Mutating a minibinder against a Streptomyces RICIN domain protein

The binder covered a patch of strands and loops on a RICIN domain-containing protein from an unclassified Streptomyces, a surface that mixes aromatic and small nonpolar side chains with charged ones.

Target sequence: MAEKSARTRLALSLVSAATLAMVAASPAQANIPPVGTEFQIKTAFEGKLVCVSSHKTDARNYALVDCDRDDANQHWKRTSNGRGIVSVTTGECLADNSISSAICKHRQPVAEAWHQGRYGRVWHQGRDSITKTFLRTSRHNTQGAVLGFQTSTNGTTPQGAGFFAFDMV

Starting binder, 74 residues: MKPMTKKELKQLIKELREAMKAADKLLKKGKRSLSDYEIFNSAYRAVAEGDVTDPEPEYGVRKLLDNFPKEHLN

All structures and binding changes here were predicted by a model, and none was measured.

At the start, the binder's second helix lay across target K42, L49, Y119, F163 and A165. The following loop ran past target R121 and Q159, and the third helix reached target A44, E46 and G47. Each round mutated the baseline, meaning the best design so far.

Round 1. R32K/V52L changed two loop residues: R32 grazed target L49, and V52 rested on target F163. Predicted affinity decreased relative to the starting design. Neither new side chain held a contact, and binder D51 and T53 lost their bonds to target R121 and Q159. The longer leucine may have unsettled that loop, though it was not tested alone.

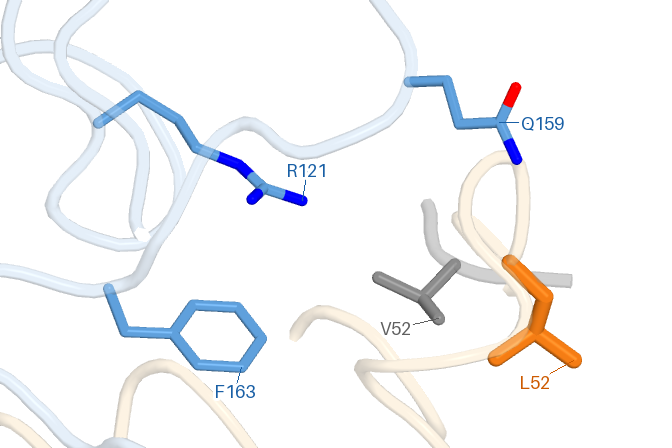
V52L near target R121, Q159 and F163, with the old side chain gray, the new one orange and target residues blue. Throughout, dashed lines are the polar contacts of just the one model drawn; the text counts only contacts that most of the models share.

Round 2. I39N/A46F altered the second helix, where I39 sat against target K42, T43, L49 and A165, and A46 against Y119 and F163. The prediction was a severely impaired binder, which could not be placed reliably. Burying a polar amide and crowding two aromatic rings with a third are both plausible causes.

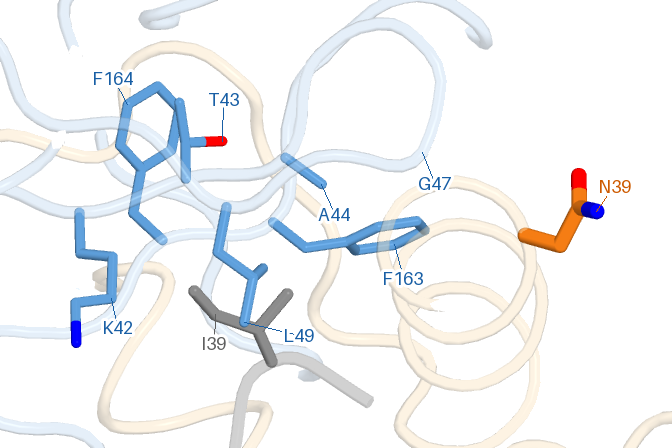
I39N laid onto the earlier design's pose, among target K42, T43, L49 and F163.

Round 3. In F40L/S42N/P57A, only S42 had been in steady contact, with target Y119 and F163. The mutations likely made a tighter binder, and this became the baseline. The binder shifted: N42 kept target Y119, A57 brushed Q159, D54 settled against Q159, and Y59 left G160. A better seating near Q159 may explain the gain, but no single mutation can be credited.

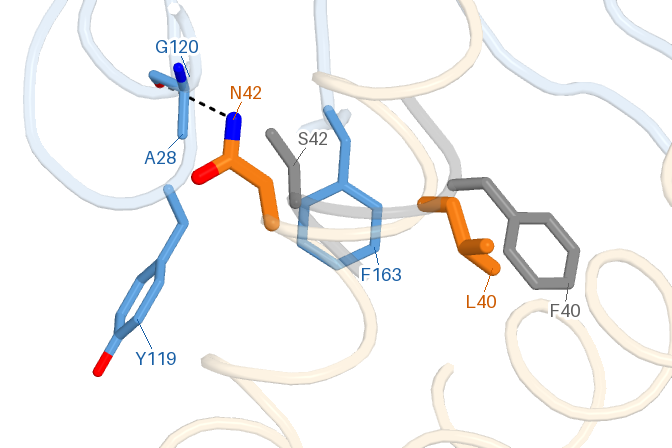
S42N and F40L with target A28, Y119, G120 and F163.

Round 4. I39M/D51V/T53N changed the isoleucine lying against target L49 and A165, and two loop residues whose backbones bonded to target Q159. D51 also touched target Y119 and paired with R121. The outcome was a large predicted loss of binding. M39 reached target A44 and F163 but left K42, while V51 and N53 only skimmed the surface. Either a poorer fit of methionine or the loosened loop could have been responsible.

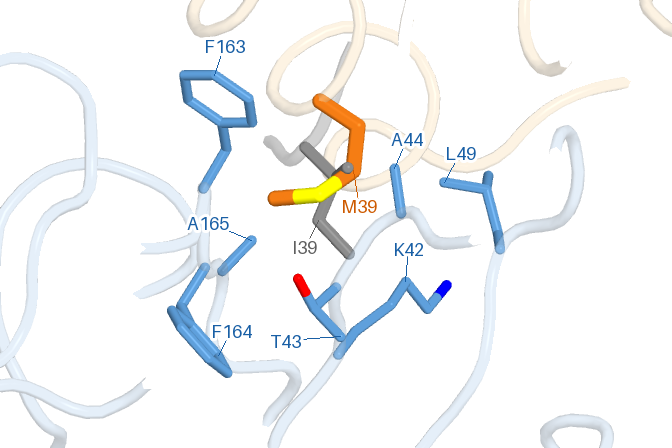
I39M among target K42, T43, A44, L49, F163 and A165.

Round 5. H72Y replaced a residue near the binder's C terminus that had no lasting target contact. Computed affinity roughly matched the baseline, which was kept. Although the pose moved, tyrosine found no partner either, suggesting that this position lay outside the working interface.

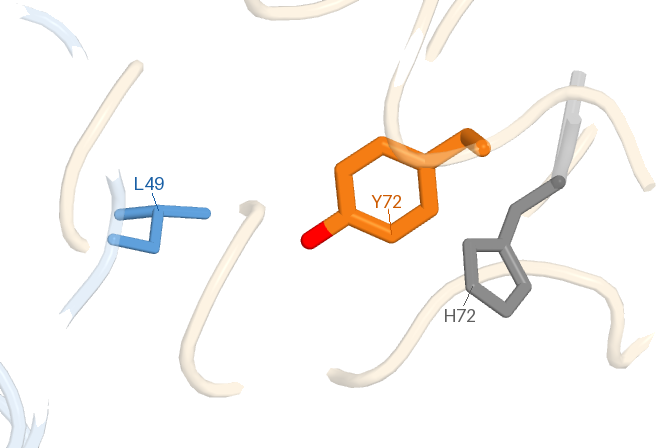
H72Y with target L49.

Round 6. I39A shortened the side chain nestled among target K42, T43, L49 and A165. The model returned a badly impaired binder with no dependable placement. This time the loss belonged to position 39 alone. Alanine is still nonpolar, so the patch probably needed isoleucine's bulk to fill it and exclude water.

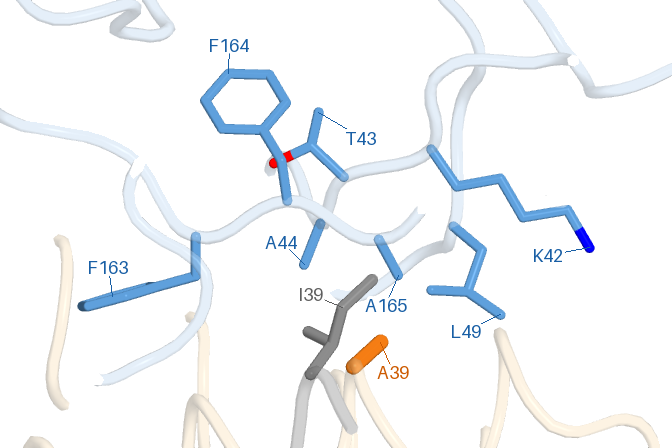
I39A facing target K42, T43, L49, F163 and A165.

Round 7. D54G removed the side chain of a loop residue that leaned on target Q159 and bonded to it through the backbone. The binder was predicted to be tighter, and the mutation was carried forward. G54 only grazed Q159, and binder D51 and T53 lost their backbone bonds to it. In exchange, binder E56 made a backbone hydrogen bond to Q159 and a salt bridge to target R136, while A57 closed against Q159. Glycine's conformational freedom probably allowed the rearrangement.

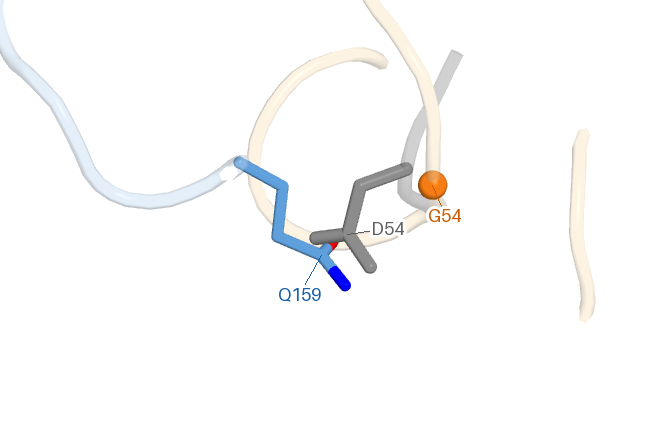
D54G beside target Q159, with the earlier binder laid onto the variant's pose.

Round 8. S35Y/T53Q replaced a serine hydrogen-bonded to target K42 and D167 and a threonine lightly touching Q159. The result was a large loss of modelled binding. Y35 lay over target A165, F166 and D167 without serine's bonds, Q53 stayed marginal, and binder E56 lost its bond to Q159. I suspect the ring was too big for this polar site, although T53Q may have contributed.

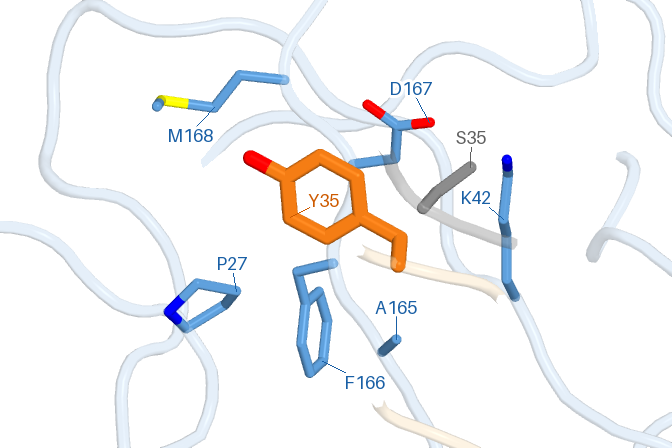
S35Y with target K42, A165, F166 and D167.

Round 9. E38Q/N67F changed E38, which skimmed target A165, and N67, which rested on target G47. Predicted affinity stayed about level, and neither mutation was kept. Q38 brushed target P27 and A165, and F67 lay on L49. Binder E56 gained a salt bridge to target R139, and Y59 a hydrogen bond to target E46. The contacts do not explain why these additions brought no benefit.

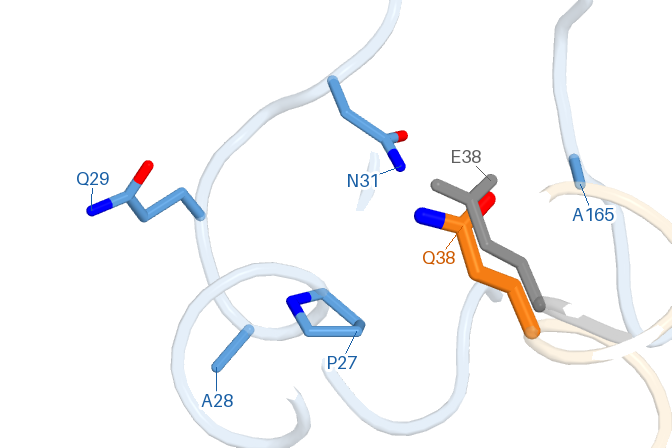
E38Q near target P27, A28, Q29 and A165.

Round 10. N42L put a hydrophobic side chain in place of the amide lying against target Y119. The computed verdict was an impaired binder. L42 touched target G120 and F163 as well as Y119, and binder E38 moved onto A165. Leucine may have bought its wider contact by nudging the helix out of a better position.

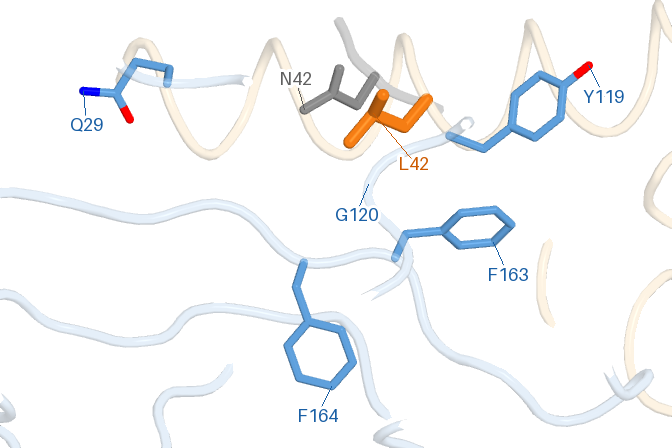
N42L beside target Y119, G120 and F163.

Round 11. D51A/L64W changed the loop and the third helix. D51 formed salt bridges with target R118 and R121, bonded to R121 through its backbone and touched Y119, while L64 grazed target A44, G47 and L49. The pair likely made a much looser binder. A51 kept only Y119, W64 pressed on A44 and G47, and binder E56 and A57 let go of target R136 and Q159. Tryptophan may have levered the binder aside, or alanine may have disturbed the loop.

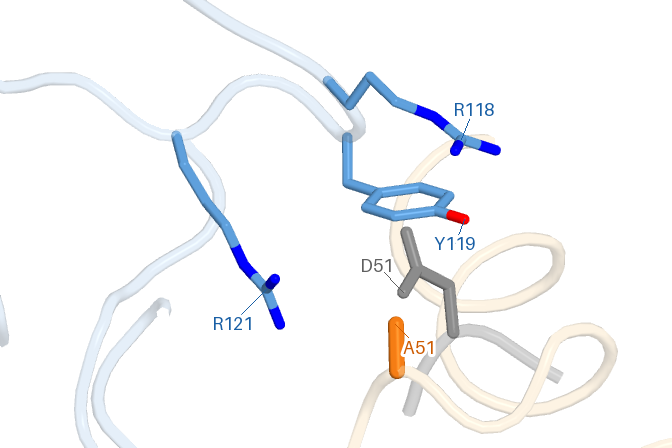
D51A with target R118, Y119 and R121.

Round 12. E49L/G54L replaced a glutamate that paired with target R118 and hydrogen-bonded to Y119, along with the glycine beside Q159. The outcome was a steep fall in predicted binding. Binder L49 retained only nonpolar contact with Y119, and L54 held none. Despite new hydrogen bonds from binder S33 and D51, the salt bridge to target R121 and the grip of E56 and A57 on Q159 were lost. Losing glutamate's polar bonds and stiffening the loop could each have mattered.

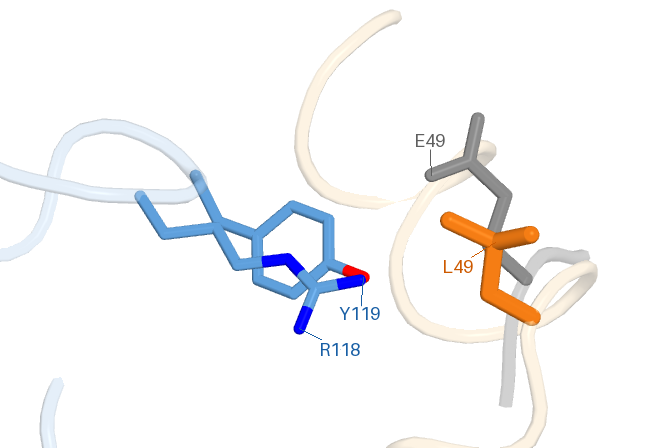
E49L near target R118 and Y119, with the earlier binder laid onto the variant's pose.

Round 13. A57L enlarged a third-helix residue resting on target Q159. Modelled affinity decreased sharply against the baseline. Leucine still touched Q159, but the binder moved and its E56 backbone bond to that residue broke. A small side chain here probably let the main chain approach closely.

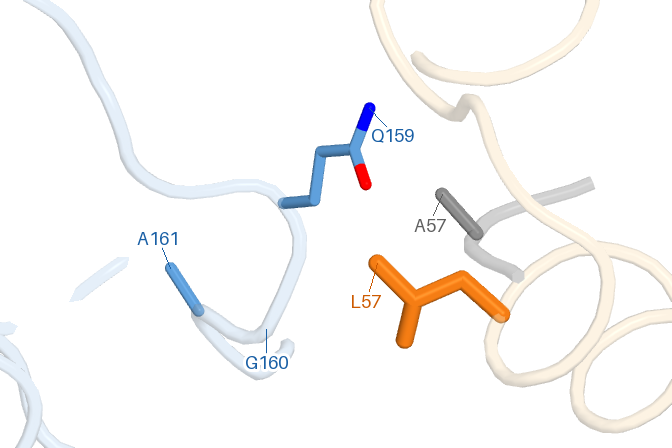
A57L beside target Q159, G160 and A161.

Round 14. I39Y/K63H changed the isoleucine seated among target K42, T43, L49 and A165, and a lysine lying along target E46. The prediction was a greatly impaired binder, with no trustworthy pose to inspect. Given the earlier sensitivity of position 39, an oversized ring there is the likelier cause, but K63H was not tested separately.

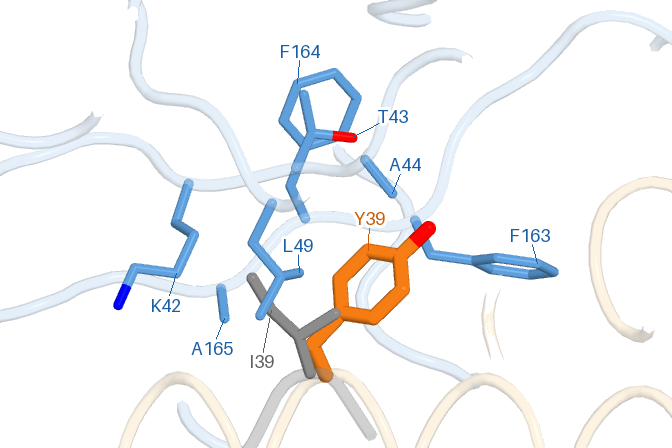
I39Y with target K42, T43, L49, F163 and A165.

Round 15. S35D put a charge on the residue bridging target K42 and D167 by hydrogen bonds. It likely made the binder far looser. D35 formed a salt bridge with K42 but sat close to the negative D167, and binder E56 and F68 lost contacts with target Q159 and L49, respectively. Repulsion between the carboxylates presumably outweighed the new ion pair.

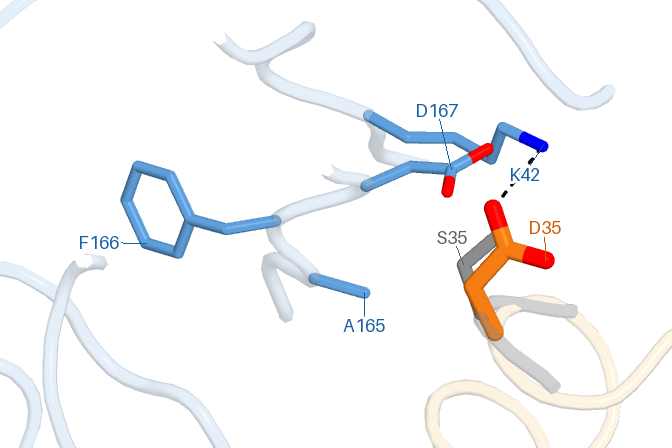
S35D with target K42, A165, F166 and D167.

Round 16. S35A simply removed the hydroxyl that bonded to target K42 and D167. The outcome was a predicted loss of binding, milder than with aspartate. A35 touched D167 without either hydrogen bond, binder E56 and A57 slipped off target Q159, and binder R45 approached the like-charged target R118. Since alanine adds neither bulk nor charge, the hydroxyl itself appears to have been useful.

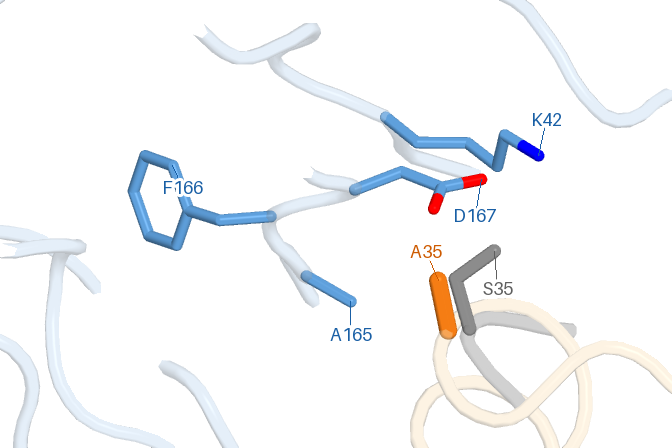
S35A near target K42 and D167.

Round 17. D51G removed the side chain that paired with target R118 and R121 and lay on Y119. Computed affinity was about the same, so the baseline stood. G51 kept the backbone hydrogen bond to R121, while binder A57 came away from Q159. The salt bridges thus seemed dispensable, at least with glycine here. The losses in rounds 4 and 11 more likely came from the accompanying mutations, or from how valine and alanine shaped the loop.

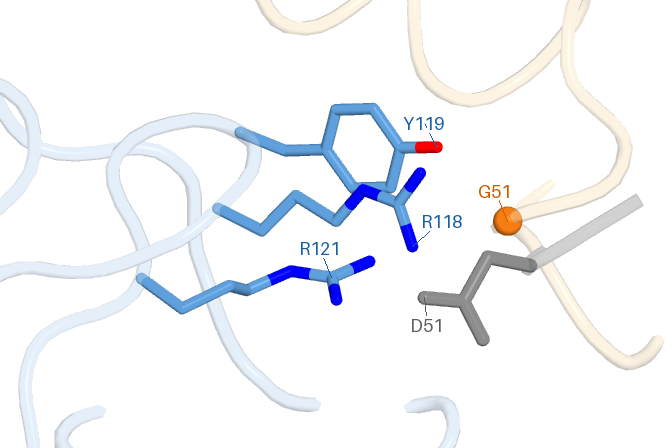
D51G with target R118, Y119 and R121.

Round 18. R32M/E58L made two charged residues nonpolar, neither of them in steady contact with the target. The model's verdict was an improved binder, and both mutations were kept. Neither new side chain held a contact, but the pose changed: the backbones of binder D51, T53 and G54 bonded to target Q159, while E56 and A57 released Q159 and E56 left target R136. The effect was presumably indirect, and the contacts do not show which mutation caused it.

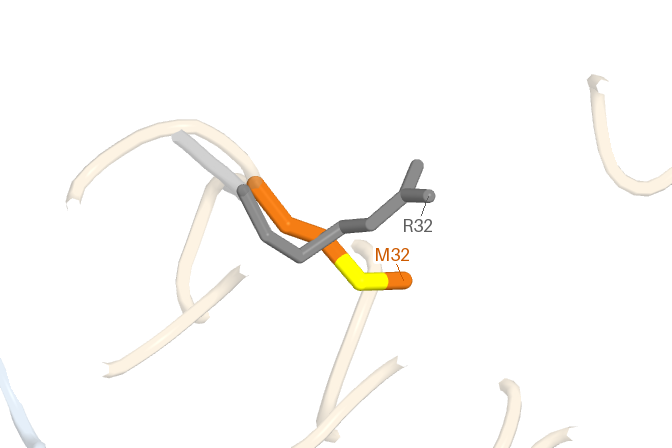
R32M, with the earlier binder laid onto the variant's pose and no target residue close enough to draw.

The best design was that of round 18, carrying R32M/F40L/S42N/D54G/P57A/E58L. It was predicted to bind far better than the start, with a confidently modelled interface.

Final binder: MKPMTKKELKQLIKELREAMKAADKLLKKGKMSLSDYEILNNAYRAVAEGDVTGPEALYGVRKLLDNFPKEHLN

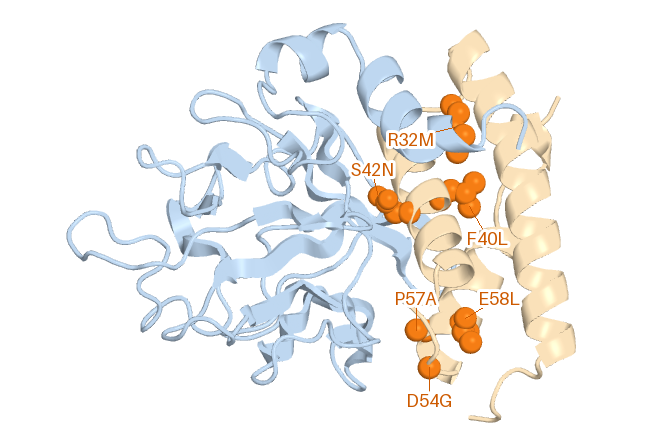
The whole final complex, with the target pale blue, the binder pale orange and side chains that differ from the start as orange spheres.

Against this target, the predictions favor a helix anchored by isoleucine at 39, filling the patch formed by target K42, T43, L49, F163 and A165, and by serine at 35, bridging target K42 and D167. Every variant that replaced either fared worse. Binder D36 paired with target K42, A43 and A46 lay against the aromatic surface of F163 and Y119, and E49 engaged R118 and Y119. These look worth keeping, though none was tested alone. At 42, asparagine was preferred to leucine.

Beyond that helix, the predictions favor a loop that offers its backbone to target Q159, with glycine at 54 and a small residue at 57. Which residues supplied those bonds could vary, and the charge at 51 appeared optional. Binder V61, K63, L64 and N67 completed the interface over target F163, E46, A44 and G47. The changes to avoid are shrinking position 39 and probably making it polar or aromatic, removing the hydroxyl at 35 or placing an acid there beside target D167, and adding bulk next to target Q159.